Editing a minibinder against a putative Zn-binding protein from Hydromonas duriensis

A phenylalanine in a loop near the target's C terminus offered its aromatic ring to two helices of the starting binder. Around it lay a second phenylalanine on a strand, accessible backbone groups and a polar loop bearing serine and glutamine. The target was a putative Zn-binding protein involved in type VI secretion, from Hydromonas duriensis, possibly one domain of it, and the binder was a 92-residue minibinder. All structures and binding effects here were computed, and only experiments could confirm them.

Target sequence: MSYPVARLGDTSDHGGKIITASPTFNVGDVPVARIGDILDCTEHGQNPIVSSLVPQSQTMGQALAHVGSKTACGATITTGCETFKIG

Starting design: MSDREMLRRFLRYLREENPEAFRQYLRNRRRWGKEKAERAFRGMVRVREEARGASPEREAEIAREIFREAGLSPEEQDDYMVLMTIFLHFLQ

Here is the predicted structure of the unmutated complex.
């Protein structure tokens, strides 16, 4: 199973947008989100992405976030880059 | 299968299924030259064998050491950590 990477501006099943991302790793000219980056959740406010199913897929030692990553408030990231999938 | 044939099949897979990853591979090859890029690819093949059965954390440690030995800087290793996970998935 492979998962589109999540990037700055992607959203969740709680709504909201990812508002922080890697300063150095881009896909399609958009910064990629990682564990520790922030979802500004419509329902729960700012909180971090906390899970990855592919923790070895990392930049600067931080695992990339992807469609299916969870946040601390319980949201699931639902959008990502369909042309860059990790698995 | 030879390493060269494996690379050819992987690149076809990237072009067809993961085009942004394919763009990154081509960018790195252009920056590094063909021989360094092929050496890094052989590093990914080594990771498959040396990290067989390892935890994700141990796999990452093994991979960074192998890429360092292949001559990749820490920044270059970051690019290949992500590409490596795509490559290992492709082989499954």
């Amino acid at each position: 199973m492979s998962y589109p990477v999540a990037r700055l501006g992607d959203t969740s099943d709680h709504g909201g947008k990812i508002i922080t991302a890697s300063p150095t790793f881009n896909v399609g000219d958009v910064p990629v989100a990682r564990i520790g980056d922030i979802l500004d959740c419509t329902e729960h406010g700012q909180n971090p992405i906390v899970s990855s199913l592919v923790p070895q897929s990392q930049t600067m030692g931080q695992a990339l976030a992807h469609v299916g990553s969870k946040t601390a408030c319980g949201a699931t990231i639902t959008t990502g880059c369909e042309t860059f999938k990790i698995g | 299968m030879s390493d060269r044939e494996m690379l050819r099949r992987f690149l076809r897979y990237l072009r067809e299924e993961n085009p942004e990853a394919f763009r990154q591979y081509l960018r790195n090859r252009r920056r590094w030259g063909k021989e360094k890029a092929e050496r890094a690819f052989r590093g990914m093949v080594r990771v498959r064998e040396e990290a067989r059965g390892a935890s994700p954390e141990r796999e990452a440690e093994i991979a960074r050491e192998i890429f360092r030995e292949a001559g990749l800087s820490p920044e270059e290793q970051d690019d290949y950590m992500v590409l490596m996970t795509i490559f290992l998935h492709f082989l499954q």

Each variant was made from the working design, the best found up to that point, and compared with it. Edited positions always belong to the binder.

Variant 1 changed A to L at position 21, A to R at position 60 and V to R at position 82. A21 had rested on target F84, A60 had grazed target Q56 and Q58, and V82 had nestled among target F25, L64 and F84. The combination was computed to be strongly unfavorable. No reliable bound arrangement emerged, plausibly because a long, charged arginine did not suit the hydrophobic patch around position 82.

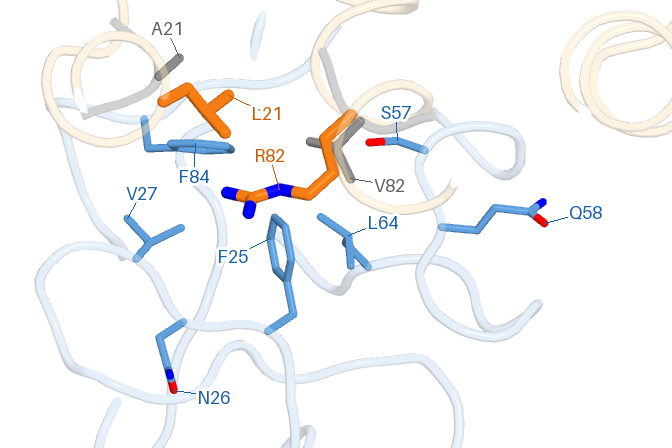
V to R at position 82 and A to L at position 21, overlaid on the earlier pose near target F25, L64 and F84, with old side chains gray, new ones orange and target residues blue. The close-ups each come from a single predicted structure, whose polar contacts are dashed; the text goes by what most predictions agree on, which may be fewer bonds.

Variant 2 combined S to G at position 55, E to F at position 59 and T to D at position 85. S55 had no lasting contact, E59 had hydrogen-bonded to target Q56, and T85 had lain against target V54, Q56 and S57, hydrogen-bonding to the serine. These edits were computed to be highly unfavorable, and the binder could not be placed with confidence. One possible cost was partly burying aspartate's charge.

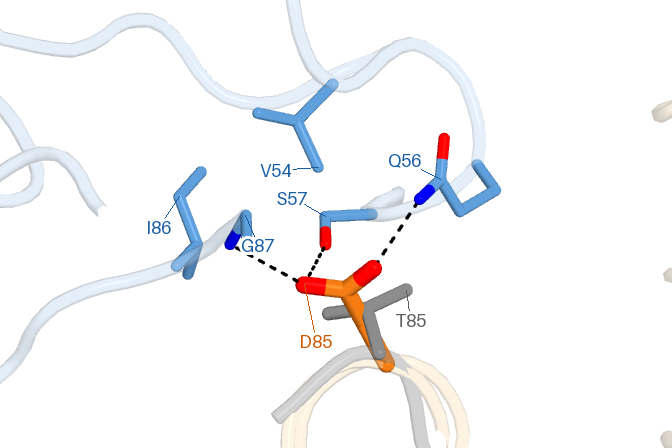
T to D at position 85, beside target V54, Q56 and S57.

In variant 3, the edits were R to N at position 64 and I to F at position 86. R64 had hydrogen-bonded to target Q58, while binder I86 had touched the target's F84 and I86. The computed effect was very unfavorable, with no dependable complex. A rigid ring may have been too bulky for the isoleucine's space.

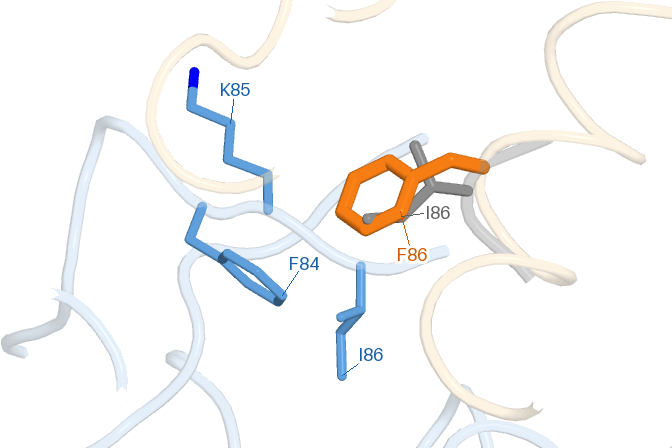
I to F at position 86, near target F84, K85 and I86.

Variant 4 introduced E to R at position 59, R to L at position 64 and V to S at position 82, altering the partners of target Q56, Q58 and the hydrophobic patch, respectively. It was computed to be unfavorable by a wide margin. R59 only brushed Q56, the new leucine made no steady contact, and S82 kept F84 but lost target F25 and L64. Binder N18, Q24 and M81 also lost contacts. Serine was probably too small and polar to replace valine.

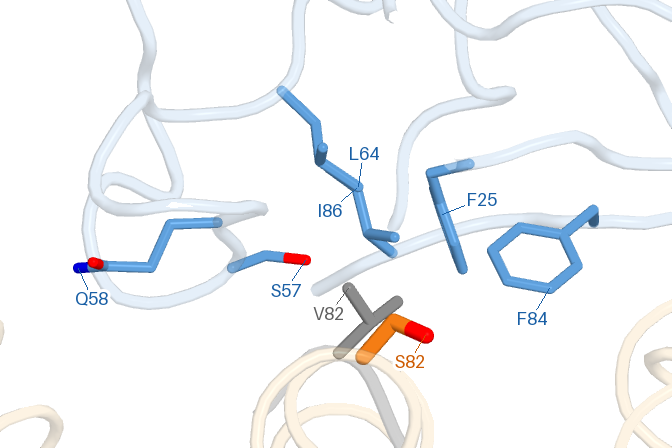
V to S at position 82, among target F25, L64 and F84.

Variant 5 paired M to F at position 81 with T to D at position 85. M81 had leaned on target Q58, next to the stretch held by T85. The pair was computed to be strongly unfavorable and gave no trustworthy pose. Sharing aspartate with variant 2 made that residue a suspect, without isolating it.

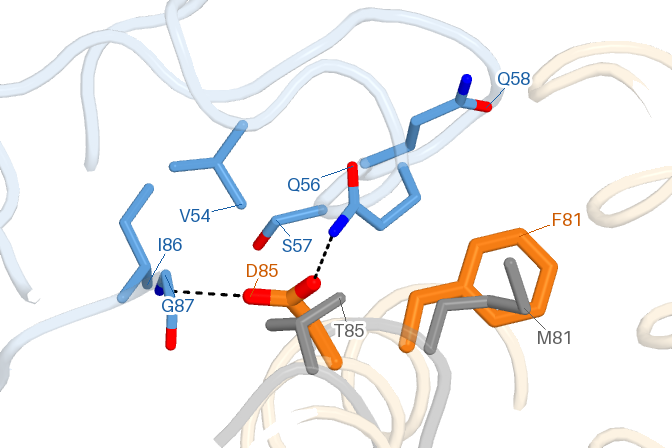
T to D at position 85 and M to F at position 81, along target Q56, S57 and Q58.

Variant 6 changed A to V at position 60 and D to L at position 79. A60 had scarcely reached target Q56 and Q58, and D79 had only skimmed target F25. This was computed to be favorable, and both edits entered the working design. V60 now packed against both glutamines and L79 against F25. Binder E20 gained contact with target G28, although D78 and M81 lost some packing and T85 lost its hydrogen bond. Filling loose spots with modest nonpolar side chains likely outweighed those losses, though neither edit was tested alone.

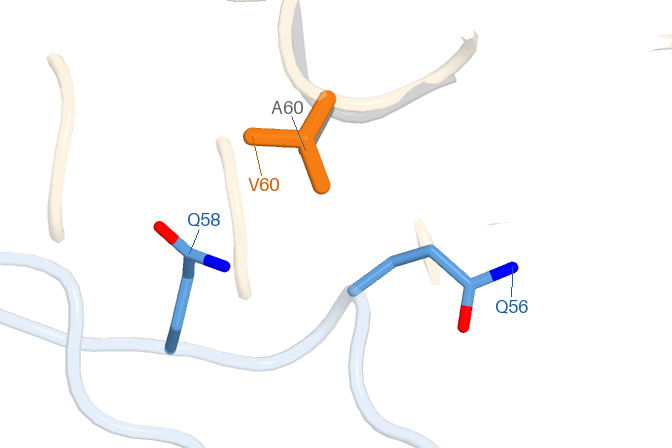
A to V at position 60, beside target Q56 and Q58.

Variant 7 carried N to L at position 28 and W to H at position 32, neither of which had steadily touched the target. The result was computed to be unfavorable. The new residues also stayed clear of the target. Elsewhere some contacts formed, while E59 lost its hydrogen bond to target Q56 and V82 its contact with target L64. These shifts offered no clear explanation.

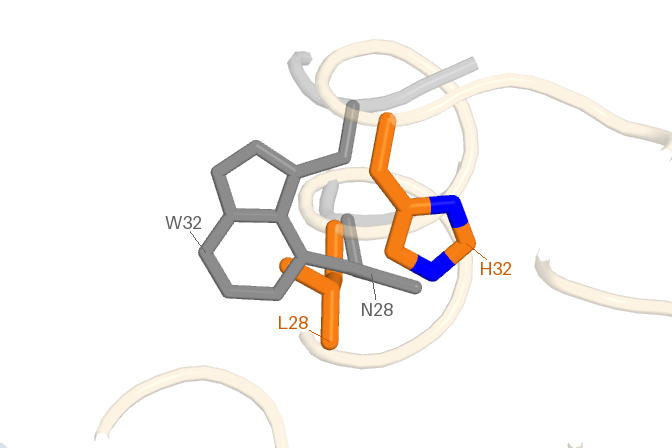
N to L at position 28 and W to H at position 32, with no target residue near enough to draw.

Variant 8 brought together P to Y at position 19, A to M at position 21 and E to T at position 59. The old residues had contacted target T83, F84 and Q56, respectively. Computation rated the set highly unfavorable and found no convincing placement. Methionine, like leucine earlier, may have disturbed alanine's close fit against F84.

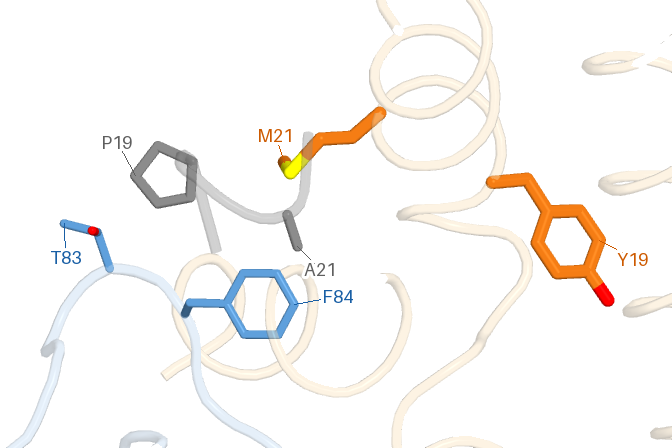
A to M at position 21 and P to Y at position 19, overlaid on the earlier pose by target T83 and F84.

Variant 9 changed Q to N at position 24 and Q to R at position 77. Q24 had hydrogen-bonded to the backbone of target N26 and touched F84, while Q77 had no regular partner. The edits were computed to be about neutral and were not kept. N24 gave up F84 but preserved the hydrogen bond, suggesting that a shorter amide sufficed, and R77 found no partner.

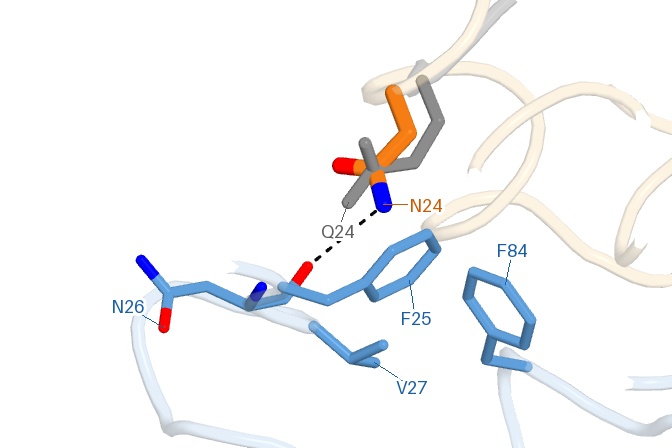
Q to N at position 24, near target N26 and F84.

Variant 10 combined V to Q at position 60, R to E at position 64 and T to D at position 85. Between them, the old residues had engaged target V54, Q56, S57 and Q58. The computed outcome was very unfavorable, leaving the binding mode unresolved. Aspartate 85 again seemed a likely burden, perhaps compounded by losing valine's packing.

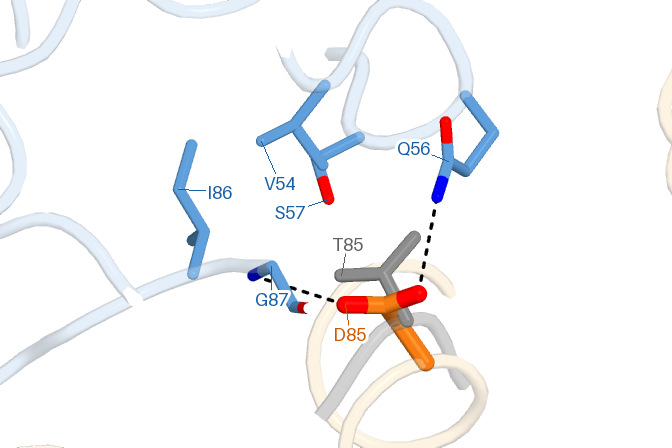
T to D at position 85, with target V54, Q56 and S57.

In variant 11, the edits were A to S at position 21, E to Q at position 59 and D to P at position 78. A21 and E59 had met target F84 and Q56, while D78 had touched target T59 and hydrogen-bonded to the M60 backbone. Together the edits were computed to be strongly unfavorable. No reliable complex resulted, possibly because proline, lacking a backbone NH, distorted the helix carrying positions 78 to 89.

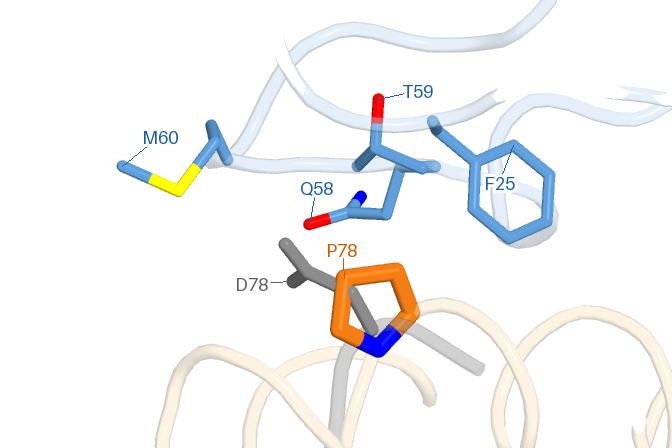
D to P at position 78, overlaid on the earlier pose near target T59 and M60.

Variant 12 paired E to S at position 20 with H to M at position 89. E20 had spanned target V27, G28, T83 and F84, hydrogen-bonding to the G28 and T83 backbones. H89 had touched both ends of the target chain, M1 and G87. The pair was computed to be markedly unfavorable, and its pose was uncertain. Serine probably lacked the reach to bridge two target segments.

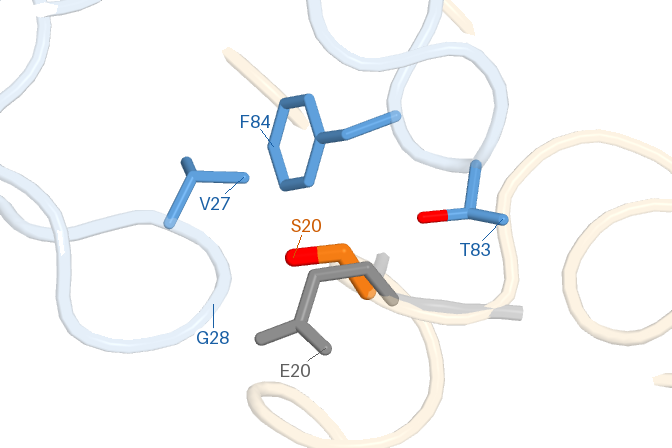
E to S at position 20, overlaid on the earlier pose among target V27, G28, T83 and F84.

Variant 13 changed R to Q at position 64 and D to S at position 78, replacing the hydrogen-bond partners of target Q58 and the M60 backbone. The computed effect was essentially neutral, so the working design stood. Q64 hardly reached Q58, while S78 touched target F25 and hydrogen-bonded to T59. Arginine's bond thus looked dispensable, and serine's new contacts may have offset losses elsewhere.

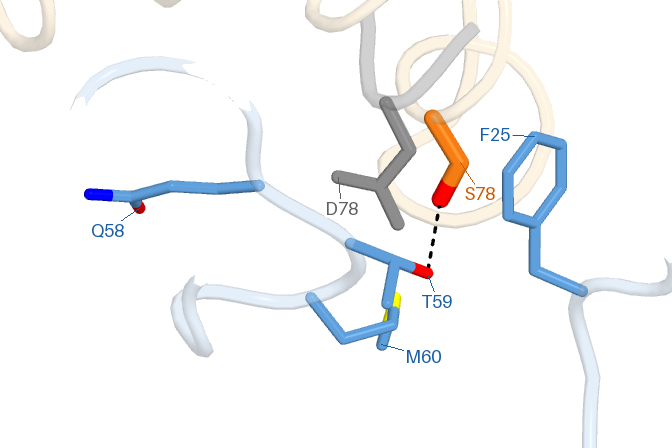
D to S at position 78, beside target F25, T59 and M60.

Variant 14 carried E to A at position 59, V to R at position 60 and M to F at position 81. E59 had bonded to target Q56, V60 had rested on Q56 and Q58, and M81 had only grazed that loop. This set was computed to be highly unfavorable, with no credible docking. Two larger side chains may have crowded the loop.

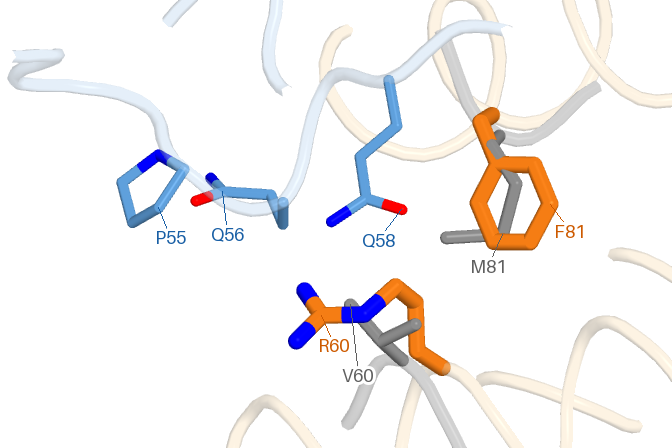
V to R at position 60 and M to F at position 81, near target P55, Q56 and Q58.

Variant 15 combined Q to N at position 24, E to L at position 76 and T to S at position 85. Q24 had engaged target N26 and F84, E76 had no steady partner, and T85 had lain against target V54, Q56 and S57. The three were computed to be favorable and were all carried forward. N24 kept its backbone hydrogen bond, L76 stayed off the interface, and S85 restored the hydrogen bond to S57. Binder R23 gained a salt bridge to target D29 and binder I86 packed against target I86, while E59 lost its bond to Q56. A compact, uncharged hydroxyl at position 85 plausibly suited the loop, but its share of the gain remained unknown.

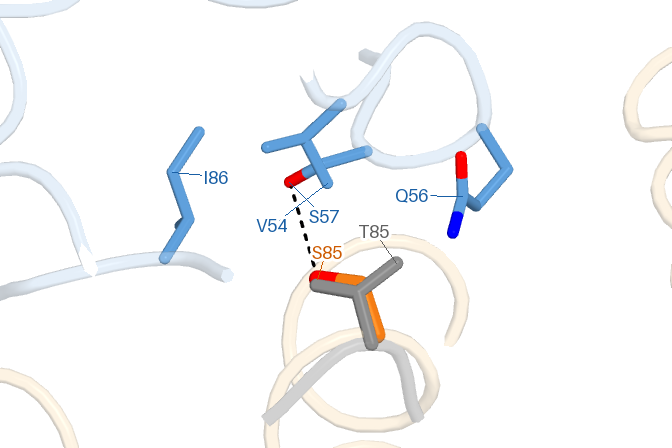
T to S at position 85, beside target V54, Q56 and S57.

Variant 16 changed V to F at position 60 and S to D at position 85. V60 had sat against target Q56 and Q58, and S85 had bonded to the intervening S57. The computed result was strongly unfavorable. As with every variant containing D85, no dependable pose appeared, consistent with a site that accepted a hydroxyl but not a carboxylate. Phenylalanine's bulk may also have contributed.

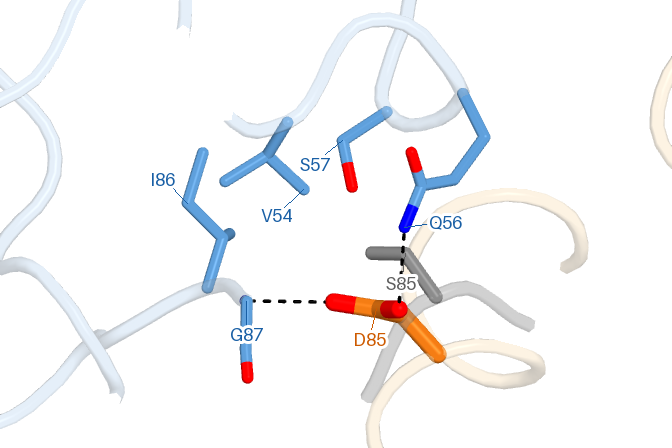
S to D at position 85, near target V54, Q56 and S57.

Variant 17 introduced P to T at position 19, W to H at position 32 and S to G at position 73. Only P19 had steadily touched the target, at T83. The edits were computed to be favorable, and all joined the working design. T19 formed a backbone-to-backbone hydrogen bond with T83 and E20 gained contact with target C81, though H89 lost a hydrogen bond to the target's G87 backbone. Replacing proline freed a backbone NH, a plausible but unisolated source of the gain. H32 had also appeared in unfavorable variant 7, so its role stayed unclear.

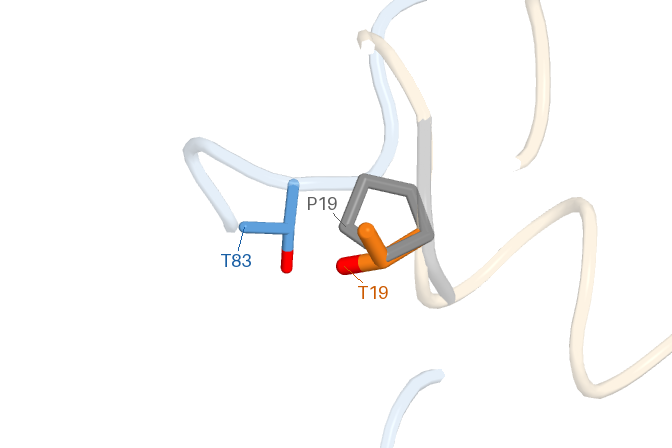
P to T at position 19, beside target T83.

Variant 18 paired V to R at position 60 with H to D at position 89. V60 had contacted target Q56 and Q58, and H89 target M1 and G87. This was computed to be very unfavorable. R60 retained only Q58, D89 retained only G87, and L79 came away from target F25. Arginine probably fitted less snugly than valine, and aspartate could not cover the same surface as histidine's ring.

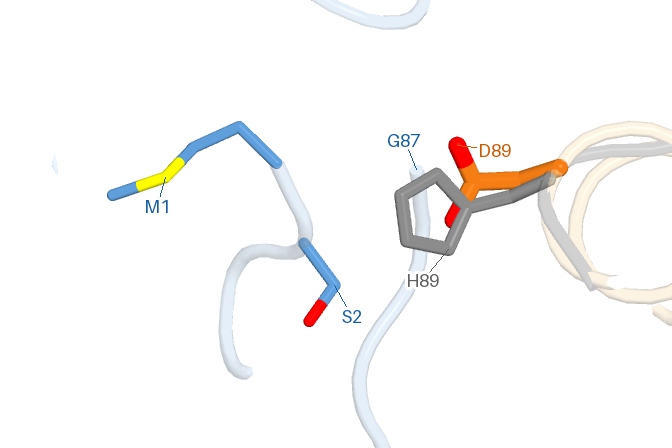
H to D at position 89, near target M1, S2 and G87.

Variant 19 changed D to H at position 78 and V to H at position 82. D78 had held target T59 and M60, and V82 had occupied the patch formed by target F25, L64 and F84. The pair was computed to be strongly unfavorable, with no settled pose. Histidine at position 82, like arginine and serine, was likely too polar for that patch.

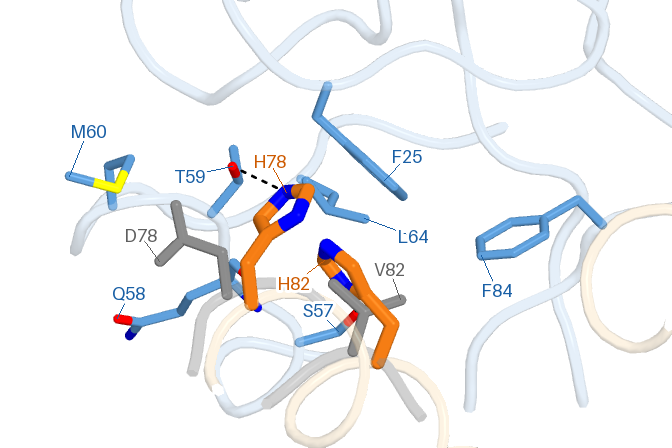
V to H at position 82 and D to H at position 78, among target F25, T59, M60, L64 and F84.

The best design overall was variant 17, which accumulated T19, N24, H32, V60, G73, L76, L79 and S85. It was computed to be far more favorable than the start, and its interface was predicted with confidence.

Final design: MSDREMLRRFLRYLREENTEAFRNYLRNRRRHGKEKAERAFRGMVRVREEARGASPEREVEIAREIFREAGLGPELQDLYMVLMSIFLHFLQ

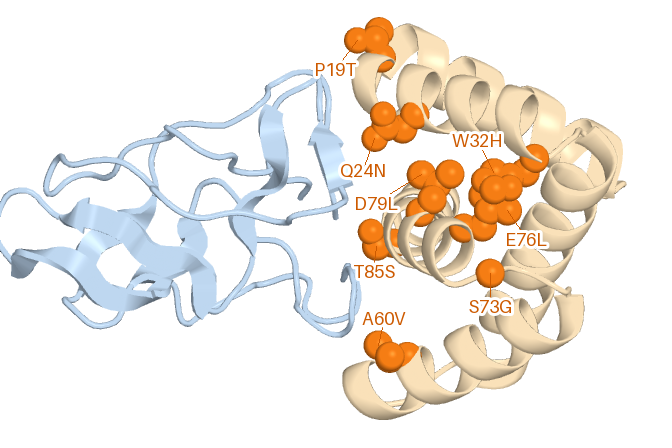
The whole final complex, with the target pale blue, the binder pale orange and side chains that differ from the start as orange spheres.

For this target, the predictions favored a close-fitting nonpolar center: binder V82 among target F25, L64 and F84, flanked by A21 on F84, L79 on F25 and I86 on the target's I86. Along the target's Q56 to Q58 loop, they favored compact valine at position 60 and a small hydroxyl side chain at position 85. Around the rim, they favored hydrogen bonds to the target backbone, from binder N18 to K85, T19 to T83, E20 to G28 and T83, N24 to N26 and D78 to M60, with H89 covering the target's chain ends. Glutamine at position 64 and serine at position 78 were tolerated together.

The predictions most consistently disfavored variants with aspartate at position 85, polar or charged residues at position 82, long or bulky residues at position 60, or a replacement for alanine at position 21. Serine at 20, proline or histidine at 78, phenylalanine at 81 or 86, and methionine or aspartate at 89 also appeared only in strongly unfavorable variants. Because edits always came in groups, each of these preferences remained an inference.